# Substitutions in an antibody Fv against an ArsR-type protein

The starting design is an antibody Fv modelled against an HTH arsR-type domain-containing protein from Pseudomonadota.

Target: MVKKKAAAGKACSMLKTLANEDRLMILCQLVEGEKNVSELEQLLGIRQPTLSQQLSVLREEELVSTKRVGKYIYYKLASREVVQIIGTLFALYCQDENALIVQQKNSSSAGLADTDSNQPDLEKQD

Starting design: VH: QVQLVQSGAEVKKPGASVKVSCKAFGYTSPTDAVHWVRQAPGQGLEWVGWIHLLDGETNYAQKFQGRVTMTRDTSISTAYMELSRLRSDDTAVYYCARSIAKTAVLAIWGQGTMVTVSS VL: DIQMTQSPSSVSASVGDRVTIACRASESIDFRLNWYQQRPGKAPQLLIYAAIILKSGVPSRFSGSGSGTDFTLTINSLQPEDFATYYCQQAESEPFTFGGGTKLEIK

The predicted pose of the binder on its target:
Amino acid sequence: MVKKKAAAGKACSMLKTLANEDRLMILCQLVEGEKNVSELEQLLGIRQPTLSQQLSVLREEELVSTKRVGKYIYYKLASREVVQIIGTLFALYCQDENALIVQQKNSSSAGLADTDSNQPDLEKQD
Amino acid sequence: QVQLVQSGAEVKKPGASVKVSCKAFGYTSPTDAVHWVRQAPGQGLEWVGWIHLLDGETNYAQKFQGRVTMTRDTSISTAYMELSRLRSDDTAVYYCARSIAKTAVLAIWGQGTMVTVSS
Amino acid sequence: DIQMTQSPSSVSASVGDRVTIACRASESIDFRLNWYQQRPGKAPQLLIYAAIILKSGVPSRFSGSGSGTDFTLTINSLQPEDFATYYCQQAESEPFTFGGGTKLEIK
Repeated sequence: MVKKKAAAGKACSMLKTLANEDRLMILCQLVEGEKNVSELEQLLGIRQPTLSQQLSVLREEELVSTKRVGKYIYYKLASREVVQIIGTLFALYCQDENALIVQQKNSSSAGLADTDSNQPDLEKQD
Repeated sequence: QVQLVQSGAEVKKPGASVKVSCKAFGYTSPTDAVHWVRQAPGQGLEWVGWIHLLDGETNYAQKFQGRVTMTRDTSISTAYMELSRLRSDDTAVYYCARSIAKTAVLAIWGQGTMVTVSS
Repeated sequence: DIQMTQSPSSVSASVGDRVTIACRASESIDFRLNWYQQRPGKAPQLLIYAAIILKSGVPSRFSGSGSGTDFTLTINSLQPEDFATYYCQQAESEPFTFGGGTKLEIK
């Protein structure tokens, strides 16, 4: 009983941190790989100071970490549990994600199958 | 939705240069990067480098540093890879692949361009 | 540079079999590993990213596992169209190196 209650507390804390659209979208972007603040702002449309505030929450909760690459600070996922939760959410809800994985998913299955009036055969040469 | 179409096969002599193009069709984001990956006949995949489309920033594998130049022309949605001082062991299929931002998740690939270097 | 080692280099299996392919990184890449399928004469295609997440449209018989340095791609109930070469790729740091590949032959 006591051990199950402690685990539930930890899980609940994680879920509370994820229960924010901006933070969830940030985490979804970082699943693919690290990104700096400018890239996140452009991909998500979340403006300052809100983006920095949400990144600070995620870092304090240790769901992301930072590293310096040249002049830039990059954020990356630091929680394997979050990766698994995001994977599950994609399996359940992958219809309306903005710039996250949608472009990559659509390129392989949707974009080529149906509507392409600019077929590559017109541009292939060469 | 996004499709990458590469330029046609090339045959070159040792010492020459080759420039391969990769044109994107469909919606693209300026934050994307284009990676170049090559595959010698019967061999595995080798990362050559990448270019970030927004600012033109590049990074090349050390093996190709000094011989490869990656550029882009955003007005025609086209990225280029030029490899100079060609050797016979540069014979390979050269792929372009597109990722979101400076990530290495290569979700969209071109059809490949065969470059043959023979004397 | 982070070196990626795949094993086995090739495997023969029958339709319906479960196949497991291993990939090991020379240093920790956390969960930043991608898997690609390359059918003969075709460009590679992304199957899995972040070690465990299936790209949209990839059949559920494919799954990924692992973190740190040791990763596994599993194909449950192998199908004829799964005859291909499979590559892992680390996405932690440049240069984004690939494993040597595993050729899956269906027999």

Binder residues are marked HC (heavy chain) or LC (light chain) and numbered sequentially along each chain. Every structure, and every gain, loss or tie, is computed rather than measured.

In CDR-H3, HC I100 rests on target L43, HC A101 on K35 and E39, HC T103 on E32, G33 and K35, and HC V105 on E32. HC T31 meets target Q42. LC F31, Y49, I52 and I53 cover a largely hydrophobic target surface that includes V31, L77, V83 and F90, while LC R32 hydrogen-bonds to the target backbone at L77.

## Trial 1: LC K55W

Predicted affinity falls with LC K55W in CDR-L2. The lysine has no stable target contact, and the tryptophan variant cannot be placed reliably, so contacts do not explain the loss.

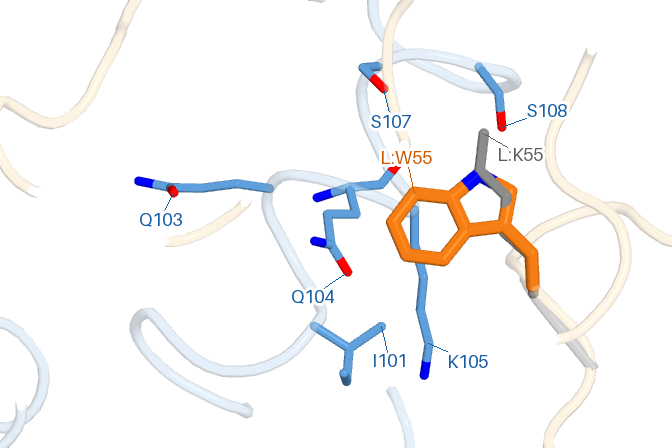
LC K55W overlaid on the earlier pose, with the old side chain gray, the new one orange and target residues, including Q103, Q104 and K105, blue. Each close-up shows one of several predicted models, with close polar atoms joined by dashes; only those that persist from model to model count as bonds in the text.

## Trial 2: LC R32E

LC R32E, in CDR-L1, underperforms the starting design in silico. The arginine lies near positively charged target K76, so reversing its charge might seem helpful, but it also hydrogen-bonds to the backbone of target L77. Glutamate is shorter and cannot donate such a bond. That may explain the loss, although the variant's pose is uncertain.

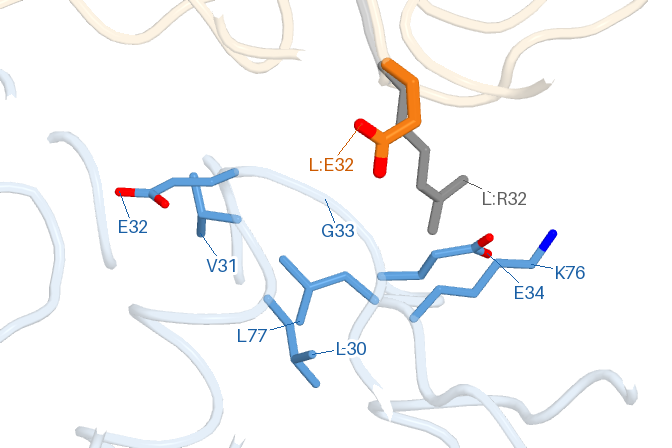
LC R32E overlaid on the earlier pose, with target residues including K76 and L77.

## Trial 3: LC F31W

LC F31W leaves predicted affinity about level and is not kept. This CDR-L1 phenylalanine lies against target L77 and V83. In a shifted pose, tryptophan also reaches target A78, S79 and R80, and LC S67 gains a hydrogen bond to that arginine. The wider footprint brings no evident advantage.

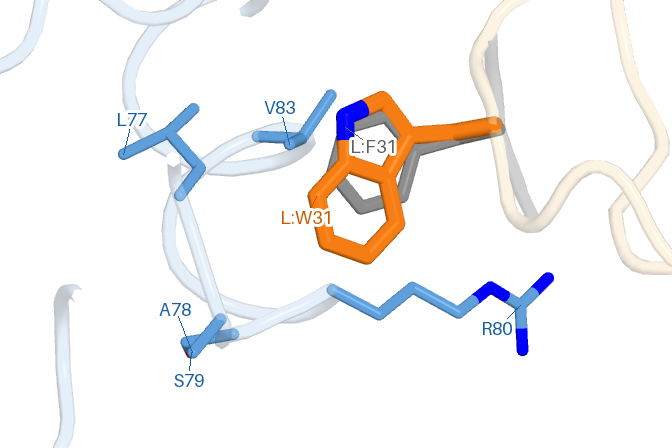
LC F31W with target L77, R80 and V83, the old binder overlaid on the new pose.

## Trial 4: LC D30I

With LC D30I in CDR-L1, predicted affinity falls, leaving the start as the best design so far. The aspartate has no persistent partner in the starting pose, and the variant has no dependable pose. Losing a negative charge near basic target residues could matter, but these contacts do not establish it.

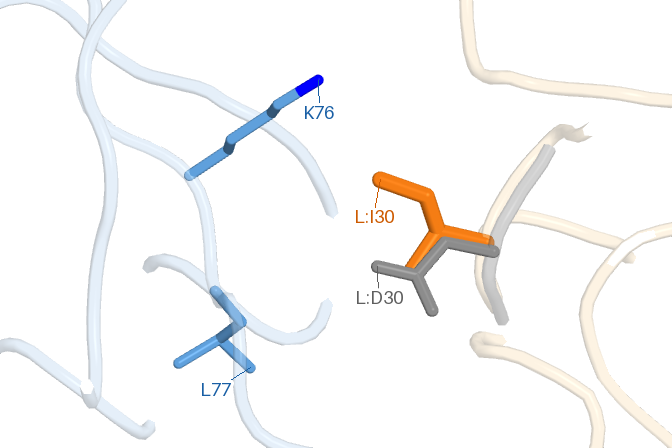
LC D30I overlaid on the earlier pose, with target K76 and L77.

## Trial 5: HC I100T

HC I100T outperforms the start in silico and is carried forward. Isoleucine at this CDR-H3 position touches target L43. As the pose shifts, threonine keeps that contact, meets target K35 and hydrogen-bonds to target E32. A methyl paired with a hydroxyl plausibly suits this border between nonpolar and charged surface.

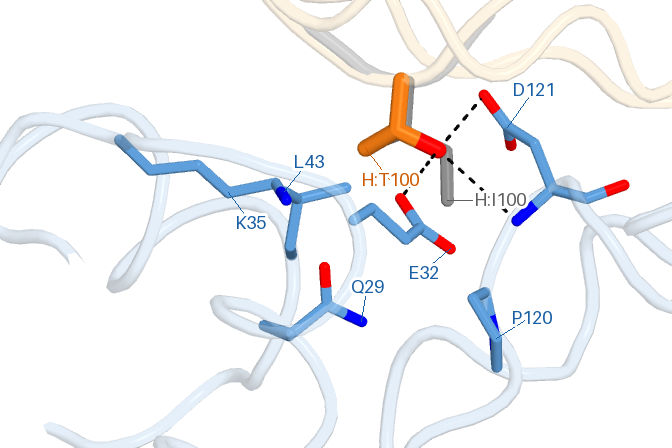
HC I100T with target E32, K35 and L43, the old binder overlaid on the new pose.

## Trial 6: HC A101D

Predicted affinity falls sharply when HC A101D is added to the best design so far. The CDR-H3 alanine fits against target K35 and E39, whereas no trustworthy pose emerges for aspartate. Crowding, repulsion from target E39 or the cost of burying a charge may outweigh any attraction to the lysine.

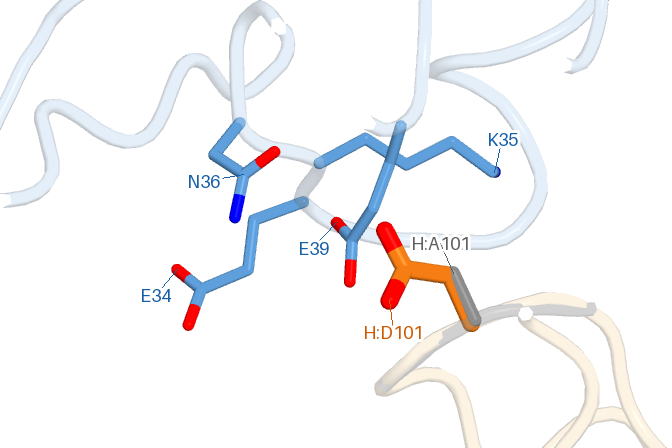
HC A101D overlaid on the earlier pose, with target E34, K35, N36 and E39.

## Trial 7: HC T31V

With HC T31V in CDR-H1, predicted affinity rises, and the substitution joins HC I100T. The threonine by now touches target E39 and Q42; valine keeps both and adds target L43 in an adjusted pose. Exchanging a hydroxyl for a methyl preserves the branched shape and probably offers the leucine a better nonpolar partner.

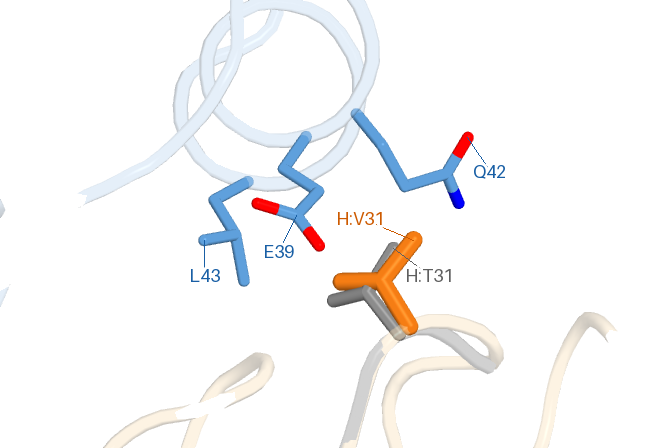
HC T31V with target E39, Q42 and L43.

## Trial 8: LC D30L

LC D30L underperforms the best design so far in silico. In that design, the aspartate forms a salt bridge with target R80. Leucine makes no lasting contact, and the pose moves. Both hydrophobic replacements fare worse here, suggesting that the carboxylate is useful, although the bridge is absent from the starting pose.

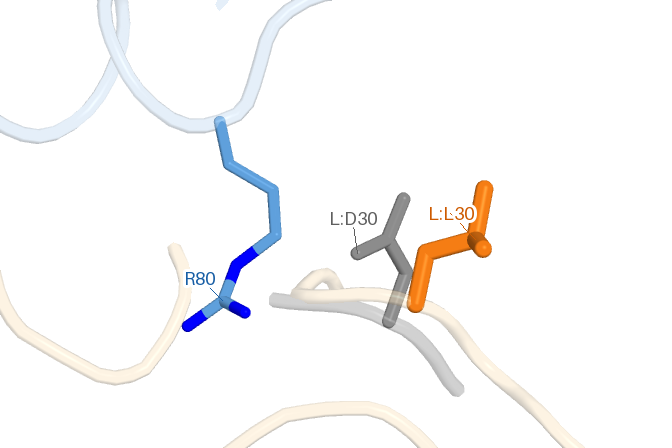
LC D30L with target R80.

## Trial 9: HC T103Y

HC T103Y, in CDR-H3, brings a large fall in predicted affinity. Threonine sits against target E32 and G33, while tyrosine touches G33 and E34 in a displaced pose. Packing against glycine means approaching the backbone closely, which may leave too little room for a ring.

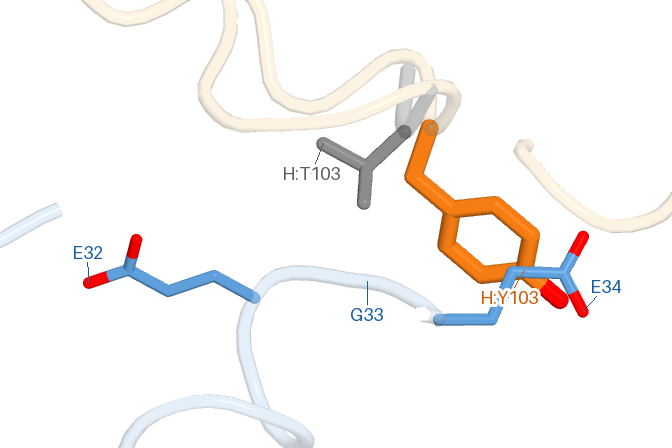
HC T103Y with target E32, G33 and E34, the old binder overlaid on the new pose.

## Trial 10: LC S56E

LC S56E roughly matches the best design so far in silico and is not adopted. The CDR-L2 serine only grazes target Q95 and D96. With the pose shifted, glutamate brings its negative charge near target D96 at no clear cost, perhaps because solvent screens the repulsion.

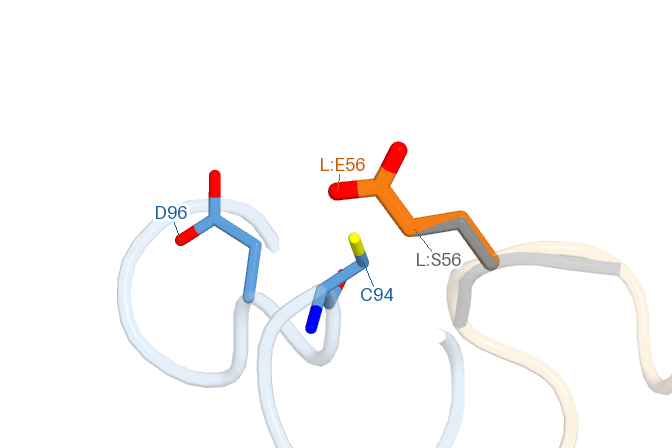
LC S56E with target C94 and D96, the old binder overlaid on the new pose.

## Trial 11: LC E94L

Predicted affinity is essentially unchanged by LC E94L in CDR-L3, so glutamate stays. Neither side chain engages the target consistently. The pose shifts and LC E92 gains a salt bridge with target K76, without a net benefit.

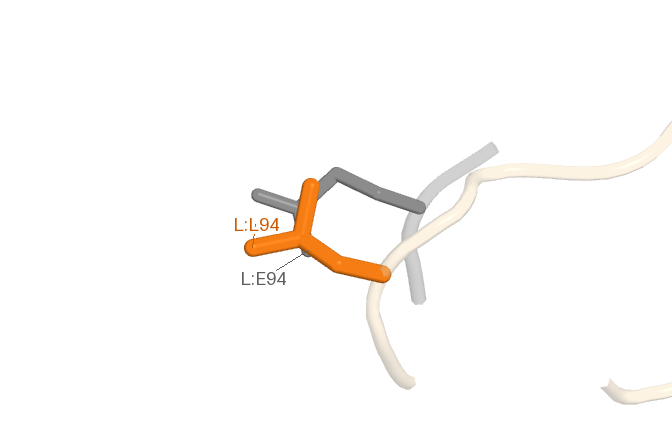
LC E94L, with no target residue near enough to be drawn.

## Trial 12: HC T103W

In silico, HC T103W underperforms the best design so far by a wide margin. Tryptophan retains threonine's contacts with target E32 and G33 and adds E34. The pose moves, HC K102 gains a hydrogen bond to target Y74, and HC A101 loses contact with target E39. As with tyrosine, the likely problem is bulk that unsettles the loop's fit.

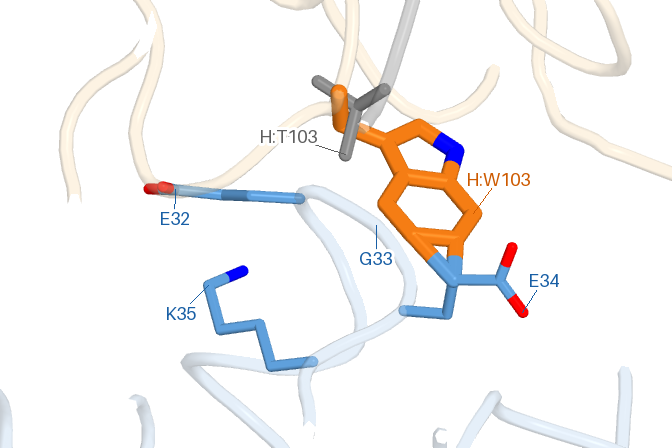
HC T103W with target E32, G33, E34 and K35.

## Trial 13: HC H52Y

Predicted affinity rises with HC H52Y in CDR-H2, and the substitution is kept. Histidine only brushes target E39, whereas tyrosine lies against it and forms a hydrogen bond. The accompanying shift removes the bond from HC T100 to target E32 and the contact of HC A101 with target E39. Tyrosine's longer reach to the glutamate appears to more than compensate.

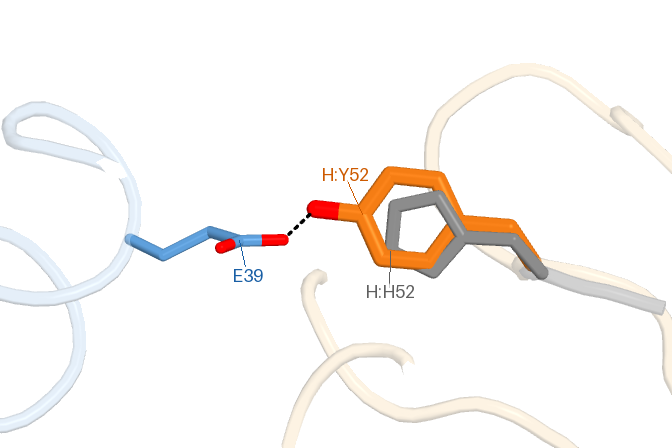
HC H52Y with target E39.

## Trial 14: LC Y49W

The framework substitution LC Y49W underperforms the best design so far in silico. Tyrosine rests on target V31 and E32, and tryptophan extends to target F90 as well. However, the pose shifts, LC R32 loses its hydrogen bond to target L77, and LC I53 parts from target V31. The larger ring seems to gain contact at its neighbours' expense.

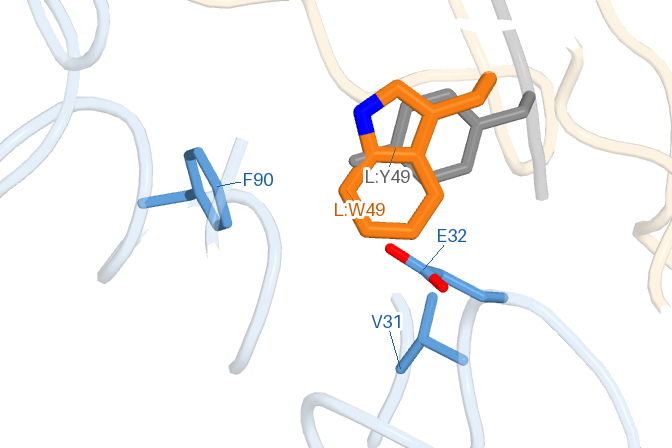
LC Y49W with target V31, E32 and F90.

## HC T31V + HC H52Y + HC I100T

The best design overall carries HC T31V + HC H52Y + HC I100T with an unchanged light chain, and it far outperforms the start in silico.

Final design: VH: QVQLVQSGAEVKKPGASVKVSCKAFGYTSPVDAVHWVRQAPGQGLEWVGWIYLLDGETNYAQKFQGRVTMTRDTSISTAYMELSRLRSDDTAVYYCARSTAKTAVLAIWGQGTMVTVSS VL: DIQMTQSPSSVSASVGDRVTIACRASESIDFRLNWYQQRPGKAPQLLIYAAIILKSGVPSRFSGSGSGTDFTLTINSLQPEDFATYYCQQAESEPFTFGGGTKLEIK

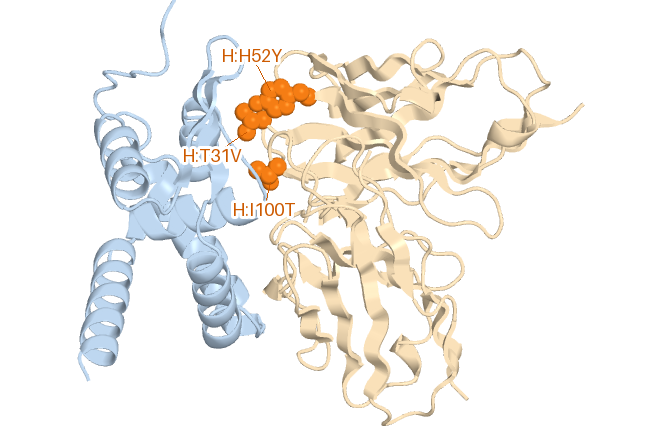
The whole final complex, with the target pale blue, the binder pale orange and side chains that differ from the start as orange spheres.

## What this target wants from a binder

Along the target helix bearing E39, Q42 and L43, the predictions favor a compact hydrophobic residue, HC V31, and an aromatic hydrogen-bond donor, HC Y52. Against target E32, G33 and K35, they favor small CDR-H3 side chains: HC T100, A101 and T103, alongside the untested HC V105. HC T100 ends up touching target K35 and L43 without its hydrogen bond, so its value may not rest on that bond alone.

In the final model, LC F31, Y49, I52 and I53 supply aromatic and aliphatic cover for target V31, L77, V83 and F90. Around them, the predictions favor acidic LC D30 facing target R80 and the long donor LC R32 reaching the backbone of target L77. LC S56 and LC S67 add hydrogen bonds to the target's C94 backbone and R80, respectively, though the former tolerates glutamate.

The predictions argue against large aromatics at HC 103, aspartate at HC 101, hydrophobic residues at LC 30, charge reversal at LC 32, and tryptophan at LC 49 or LC 55. They favor side chains matched to the local space and polarity over those that simply touch more of the target.